Engineer: What surface of the target does the binder cover?

Analyst: A patch of helices and adjoining loops, mixing charged and nonpolar side chains, on the heme-degrading monooxygenase HmoA from Streptosporangiales. The complexes are computed models, and every binding outcome is predicted from them rather than measured.

Engineer: Here is the target: MIARVWRATAAHPGQYRRVFEEEVLHDLQEVPGFRGAYLLADGPELVTLTLFDSMAAVRRFAGDGYEHEHVTPAARATLLRSDPAVRHYEVLAQADGPGG

And the starting antibody Fv: VH: EVQLVQSGAEVKKPGASVKVSCKASGYFGLDDVSHWVRQAPGQGLEWIGGIILYNGETIYRRKFQGRVTMTADTSTSTVYMELSSLRSEDTAVYYCARVKFNILHYWGQGTLVTVSS VL: DVQVTQSPSSLSASVGDRVTITCRSSQSYLDSDGPTGLSWYLHKPGKAPQLLIYEASLRASGVPDRFSGSGSGTDFTLTISSLQPEDFATYYCMQHKRRQQTFGQGTKVEIK

Modelled complex:
């Protein structure tokens, strides 16, 4: 399992959240091997954490340029800055909570 | 929904240049590469090249290097392909296409370019 | 450059026939660290190409079950298990690697 991590800064995180839900989450649900996504915030600081079965699934979603950010015009309009590099981590351990 | 709308048909003489536009409307997804493909009469599909939208980097099929230029205007969501030093064998329908999920998912309607004396 | 060769270049078939088209790439995917960039397209005159199969074996959304893809490395196959009237068209395999695209020469499937 692979964790894909991207970082950004937004003055109004809720504006980015709408773009993320409308553009990114819809596409992710169609990707074979997608396992889950989280949009995290600490004030203006944003992190997307996206889980995939494999690097093949990551590249299915993100293409050959998977290590570089892809920021649509709509998303860019909501951001002050973003990390041009996207990080990928092998998940070495995981656990589900006892229930919702 | 994504739509790719190309500029209209063109008639050119040998030695001239042609510039075809492809305007995208709707959501593109996260894919940042636009491609151009052509089909000459009685021939198969032939990839010409692509442009990476976020930095303008281009990748051309070797056959077209030196004759093709691809550019993008992100403010209008439009990409362009210019083919110079036209020959009769460049007569073809030219398609723009966008990648989604690492495949050529979205296609324009095609632009007929006719090169004749 | 990558070379992609289809076989046959044309065939005649009847509705209900099983059709098999092969595609050979000059470059192997066995050493690739990404998805197998081999896809199949259907193309009819006056229409844009339509994606059928990607990653060698995955059906695109809305593509009927009669279409299947298989293969790995350099050798790939598209199979239509029972040909329908709308399936008479030209079929292309396309190799994608490092943002480069290479189409096979096409296979024309004609009504017998």
């Amino acid at each position: 399992m692979i964790a894909r991590v991207w970082r950004a800064t937004a003055a109004h995180p809720g504006q980015y959240r709408r773009v993320f839900e409308e553009e990114v989450l819809h596409d992710l649900q169609e990707v074979p091997g997608f396992r889950g996504a989280y949009l995290l915030a600490d004030g203006p600081e944003l992190v997307t954490l996206t889980l995939f079965d494999s690097m093949a699934a990551v590249r299915r979603f993100a293409g050959d340029g998977y290590e570089h950010e892809h920021v649509t015009p709509a998303a860019r309009a909501t951001l002050l800055r973003s990390d041009p590099a996207v990080r990928h981590y092998e998940v070495l351990a995981q656990a589900d909570g006892p229930g919702g | 929904e994504v739509q790719l709308v190309q500029s209209g048909a063109e008639v050119k003489k040998p030695g001239a240049s042609v510039k075809v536009s492809c305007k995208a409307s709707g959501y593109f997804g996260l894919d940042d590469v636009s491609h151009w493909v052509r089909q000459a009469p009685g021939q198969g599909l032939e990839w010409i090249g692509g442009i990476i939208l976020y930095n303008g980097e281009t990748i051309y099929r070797r056959k077209f290097q030196g004759r093709v230029t691809m550019t993008a205007d992100t403010s209008t969501s439009t990409v362009y392909m210019e083919l110079s030093s036209l020959r009769s064998e460049d007569t073809a329908v030219y398609y723009c296409a966008r990648v989604k999920f690492n495949i050529l998912h979205y296609w324009g309607q095609g632009t007929l370019v006719t090169v004749s004396s | 450059d990558v070379q992609v060769t289809q076989s046959p270049s044309s065939l005649s078939a009847s509705v209900g026939d099983r059709v098999t088209i092969t595609c050979r790439s000059s470059q192997s995917y066995l050493d690739s660290d990404g998805p197998t960039g081999l896809s199949w397209y259907l193309h009819k005159p006056g229409k844009a190409p339509q994606l059928l199969i990607y990653e060698a074996s995955l059906r695109a959304s809305g593509v009927p079950d009669r279409f299947s893809g298989s293969g790995s490395g350099t050798d790939f196959t598209l199979t239509i298990s029972s040909l329908q009237p709308e399936d008479f068209a030209t079929y292309y395999c396309m190799q994608h690697k490092r943002r480069q695209q290479t189409f096979g020469q096409g296979t024309k499937v004609e009504i017998k």

Analyst: Numbering runs sequentially along each chain, with no antibody scheme. Binder residues carry VH or VL; unlabelled residues belong to the target. Each candidate is made from, and compared with, the best design so far, called the reference.

Engineer: What does VL H96K do in CDR-L3?

Analyst: It gives a far better predicted binder, which becomes the reference. The starting Fv has no reliable placement on the target, whereas this candidate docks with the lysine in a salt bridge to D64. Lysine is longer than histidine and more dependably positive, which probably suits that acidic loop residue.

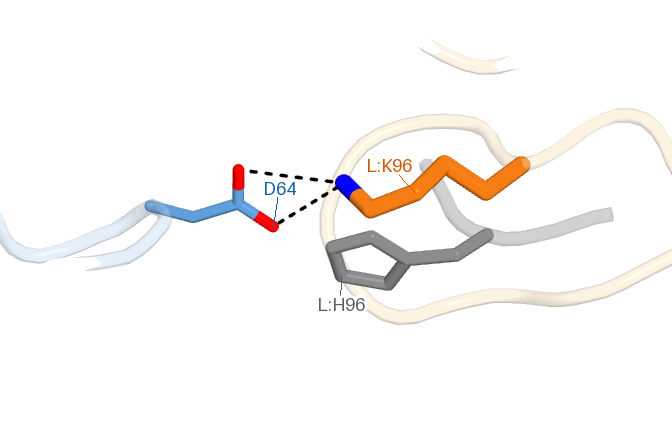
VL H96K beside D64, with the old side chain gray, the new one orange and target residues blue. Only one of the repeated predictions is pictured each time, with dashes for its possible hydrogen bonds; some don't hold up in repeat predictions, and the text doesn't count them.

Engineer: How about VH N102Q in CDR-H3 with VL E55D in CDR-L2?

Analyst: The pair is predicted to be very harmful. In the reference, VH N102 rests against R59 and G63 and hydrogen-bonds to D64, while VL E55 forms a salt bridge with R60. With one side chain lengthened and the other shortened, no convincing pose remains. Reach may matter, but the two effects cannot be separated.

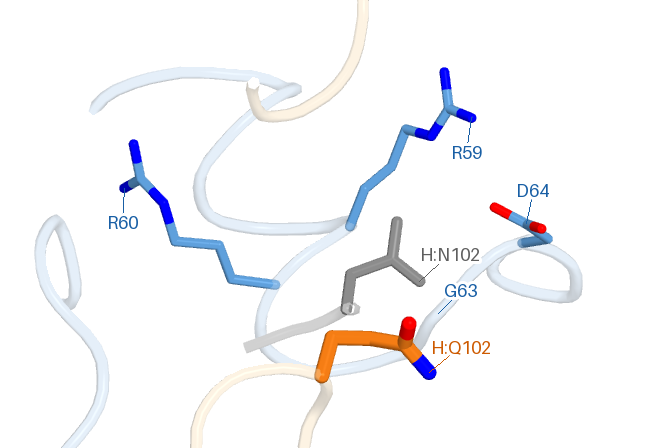
VH N102Q with R59, R60, G63 and D64.

Engineer: And VH N102R alone?

Analyst: A much poorer predicted binder, again without a dependable pose. Arginine could in principle pair with D64, but it probably crowds the space asparagine occupies and brings positive charge close to R59.

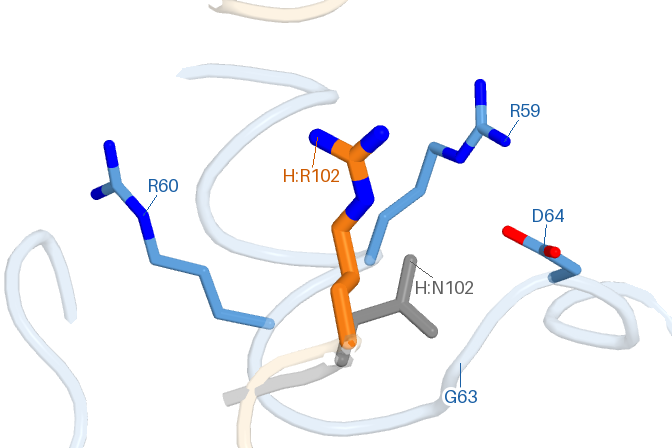
VH N102R with R59, R60, G63 and D64.

Engineer: What happens with VH G29W in CDR-H1?

Analyst: It is predicted to be very helpful and is carried forward. Glycine only grazes D27, while tryptophan lies against V24, D27, F61, H70, V71 and T72, apparently filling space between helix and loop. Its neighbours engage too: VH Y27 meets T72, VH F28 meets P73, and VH L30 makes a backbone-to-backbone hydrogen bond with V71.

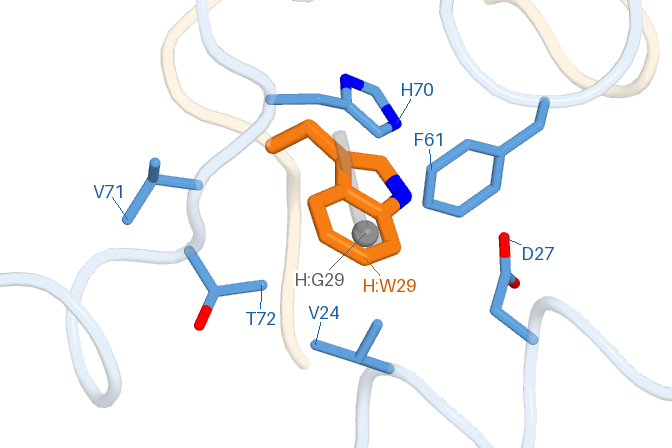
VH G29W among V24, D27, F61, H70, V71 and T72, with the old binder overlaid on the new pose.

Engineer: Back in CDR-L3, what about VL R98Y?

Analyst: That is predicted to be harmless but no improvement, so the reference stays. Either side chain only brushes D64, suggesting that this arginine contributes little.

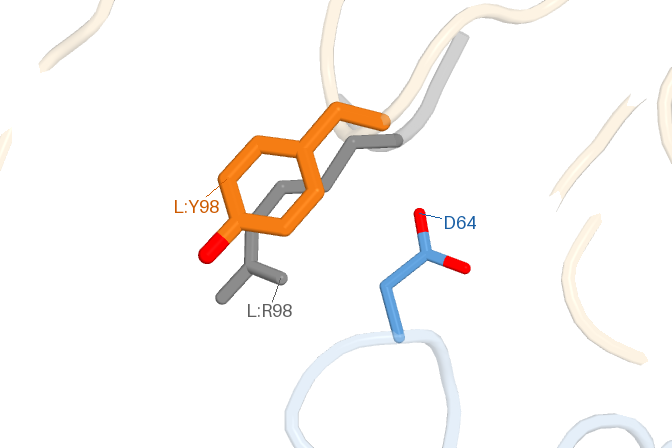
VL R98Y near D64.

Engineer: Suppose VH N102W comes with VL R98N?

Analyst: The candidate is a far poorer predicted binder. Tryptophan still touches R59 and G63 and hydrogen-bonds to D64, but the bond to the D64 backbone disappears. VL N98 makes no lasting contact, while VL P35 picks up A56. The lost backbone bond is a plausible cause, though neither replacement is isolated.

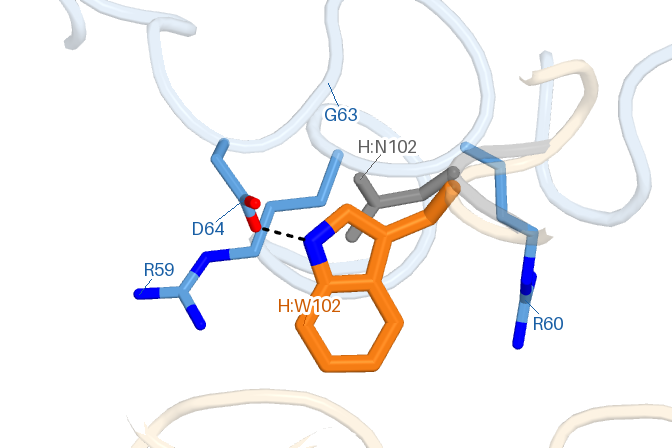
VH N102W with R59, R60, G63 and D64.

Engineer: How does VH F28N fare in CDR-H1?

Analyst: It is predicted to be harmful. Phenylalanine sits against P73, whereas asparagine merely skims T72 and P73. Next door, VH Y27 loses its hold on E23 and its hydrogen bond to D27. Aromatic rings pack well against proline, and this one may steady the surrounding binder loop.

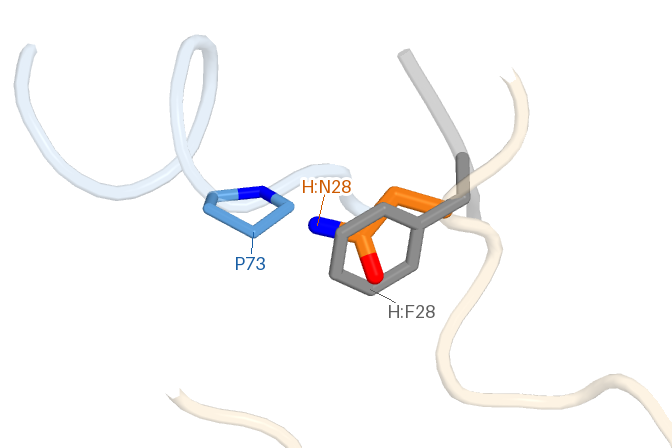
VH F28N beside P73.

Engineer: And VL R99I in CDR-L3?

Analyst: A poorer predicted binder. Arginine has no persistent target contact and isoleucine hardly reaches D64, so local contacts don't explain it. Farther away, VH F28 leaves P73, VH L30 leaves T72, and VH Y54 loses its hydrogen bond to H68.

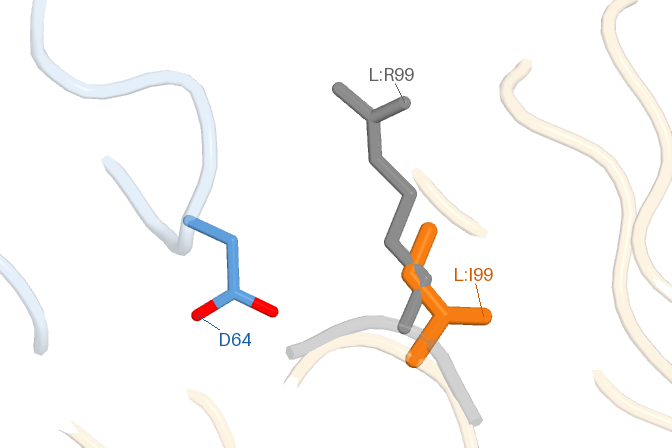
VL R99I near D64.

Engineer: What does VH Y27H do in CDR-H1?

Analyst: Predicted binding is about the same, and the reference is kept. Histidine preserves tyrosine's packing against E23 and hydrogen bond to D27, but drops the T72 contact and the bond to the E23 backbone. VL P35 gains contact with A56. The position seems to allow some variation.

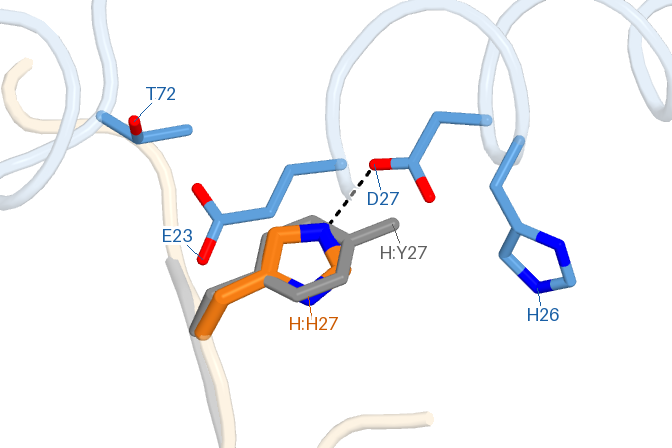
VH Y27H with E23, H26, D27 and T72.

Engineer: What about VH F101W in CDR-H3?

Analyst: This replacement is predicted to be very harmful. Phenylalanine nestles against E30, V31 and P32, with its backbone hydrogen-bonded to that of R60. Tryptophan touches V31, P32 and R60 but loses E30 and the backbone bond. VH Y27 and VH F28 also lose contacts, and new hydrogen bonds from VL R98 and VL R99 to D64 don't compensate. The larger ring probably fits badly.

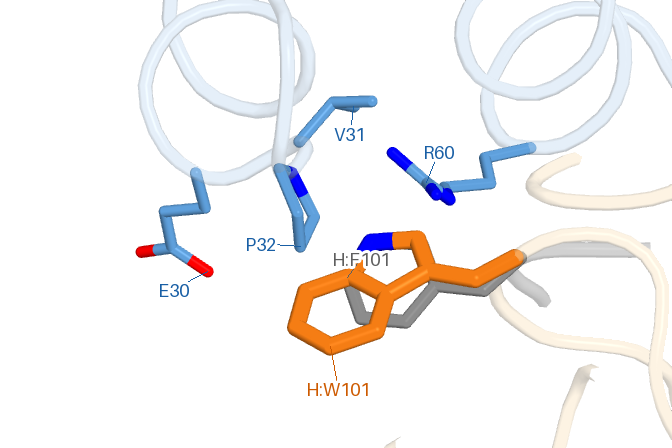
VH F101W with E30, V31, P32 and R60.

Engineer: How do VH Y27R and VH W29Y do together?

Analyst: They make a better predicted binder, and both enter the reference. VH R27 keeps the packing against E23 and T72 and trades tyrosine's hydrogen bonds for a salt bridge to D27. VH Y29 gives up V24 and F61, retains the other packing and adds a hydrogen bond to D27. Elsewhere, VL D31 forms a salt bridge with R59 and VL P35 meets A56. Better pairing with acidic D27 may explain the gain, but neither replacement earns the credit alone.

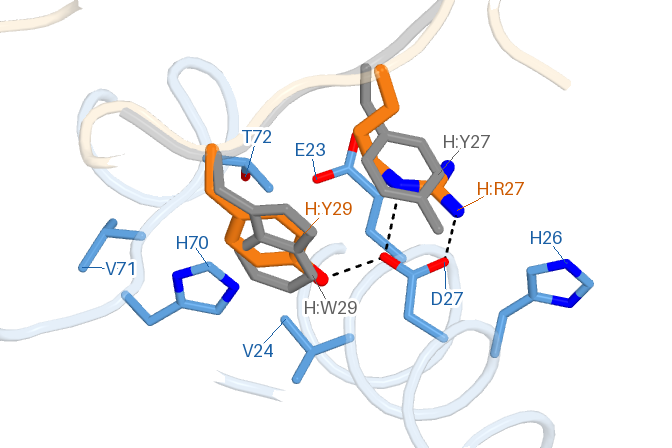
VH W29Y and VH Y27R with E23, V24, H26, D27, H70, V71 and T72.

Engineer: Staying in CDR-H1, what of VH D31Y?

Analyst: It is predicted to do substantial harm. Aspartate touches and hydrogen-bonds to H70. Tyrosine bonds to R4 instead and lies against F61, A62 and H70, and the binder shifts. VH R27 leaves E23 and T72 for H26, and VH F28 loses P73. The new contacts apparently come at the expense of the loop's overall fit.

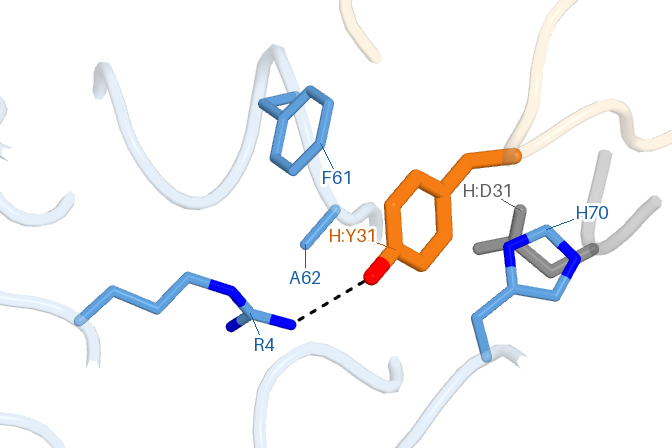
VH D31Y with R4, F61, A62 and H70, with the old binder overlaid on the new pose.

Engineer: And VH Y29I with VH N102D?

Analyst: A much poorer predicted binder. Isoleucine holds none of tyrosine's contacts, and VH L30 loses V71, T72 and R76. VH D102 still touches G63, but puts negative charge beside D64, where asparagine can donate hydrogen bonds. Lost packing and repulsion could both contribute.

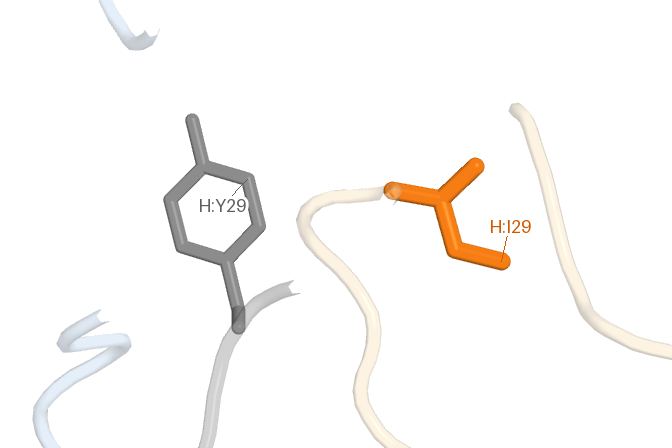
VH Y29I, with the old binder overlaid on the new pose and no target residue near enough to draw.

Engineer: What does VL D33W do in CDR-L1?

Analyst: It is predicted to be harmful. Both residues rest against M55, and tryptophan even adds a backbone-to-backbone hydrogen bond with A56, so the contacts leave this unexplained. Removing negative charge near R59 is one possible cost.

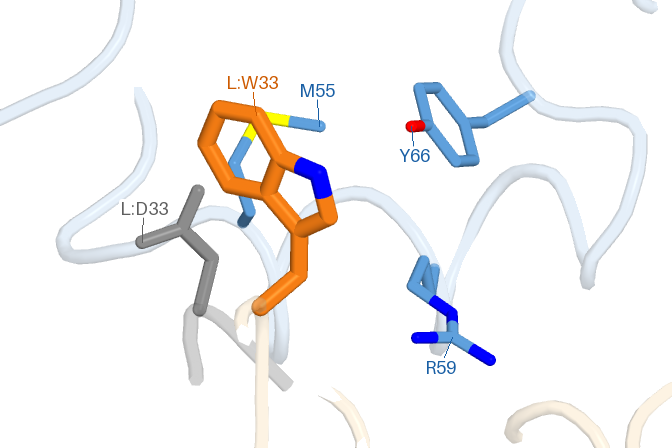
VL D33W with M55, R59 and Y66.

Engineer: How about VL R98F?

Analyst: Harmless in the predictions, with no gain, so the reference stands. The faint contact with D64 vanishes. As with tyrosine here, little seems to depend on it.

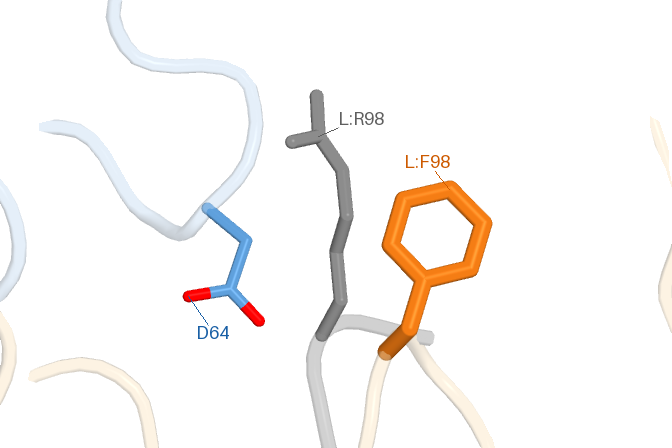
VL R98F near D64.

Engineer: And VH R27Y with VH Y29F?

Analyst: That is a far poorer predicted binder. Both rings touch D27, but the salt bridge and hydrogen bond to it are gone. VH F29 meets F61 in place of H70, V71 and T72, VH F28 loses P73, and VH L30 loses its backbone bond to V71. VH Y27 is present in earlier references, so suspicion falls on VH F29, which lacks the hydrogen-bond donor of tyrosine or tryptophan, though no candidate isolates it.

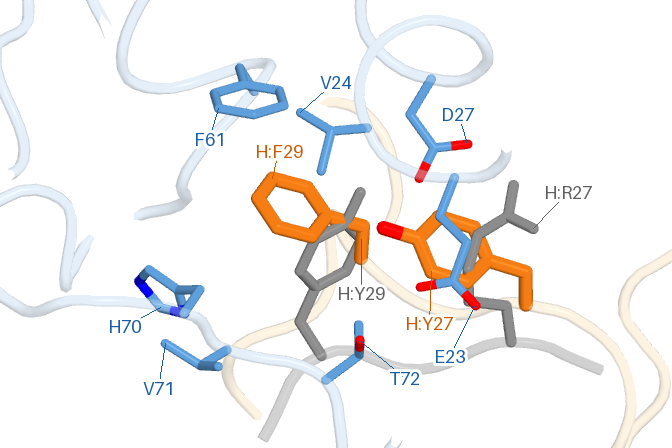
VH Y29F and VH R27Y with E23, V24, D27, F61, H70, V71 and T72.

Engineer: Which design ranks best overall?

Analyst: The one carrying VL H96K, VH Y27R and VH G29Y relative to the start. It is a far better predicted binder than the starting Fv, with a confidently modelled interface.

Its sequence is: VH: EVQLVQSGAEVKKPGASVKVSCKASGRFYLDDVSHWVRQAPGQGLEWIGGIILYNGETIYRRKFQGRVTMTADTSTSTVYMELSSLRSEDTAVYYCARVKFNILHYWGQGTLVTVSS VL: DVQVTQSPSSLSASVGDRVTITCRSSQSYLDSDGPTGLSWYLHKPGKAPQLLIYEASLRASGVPDRFSGSGSGTDFTLTISSLQPEDFATYYCMQKKRRQQTFGQGTKVEIK

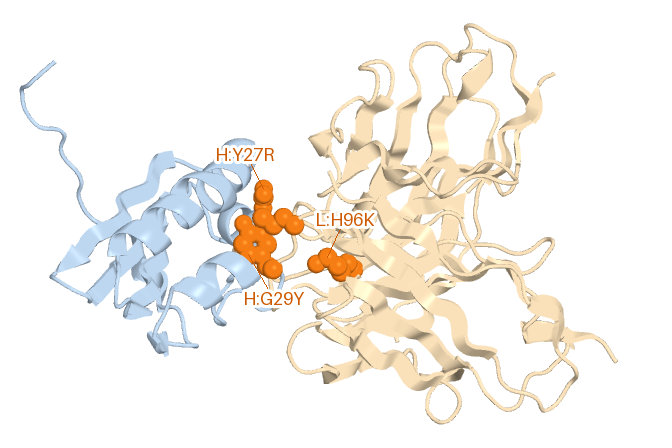
The whole final complex, with the target pale blue, the binder pale orange and side chains that differ from the start as orange spheres.

Engineer: So what does this target want from a binder?

Analyst: The predictions favor matched charges: VL K96 against D64, VH R27 against D27 and VH K100 against E30, with acidic VL D31 and VL E55 facing R59 and R60. Of these, only VL K96 is supported by a replacement of its own.

In CDR-H1, they favor a large aromatic with a hydrogen-bond donor at VH 29, a ring at VH 28 against P73, and compact VH D31 at H70, with the VH L30 backbone bonded to V71. In CDR-H3, they favor VH F101 against E30, V31 and P32, and the small neutral amide of VH N102 beside D64.

VL 98 tolerates aromatic rings, and VH 27 allows some variety. The predictions argue against bulk or charge at VH 102, larger side chains at VH 31, VH 101 and VL 33, and isoleucine at VL 99. An added contact is a poor trade when it unseats the rest of the interface.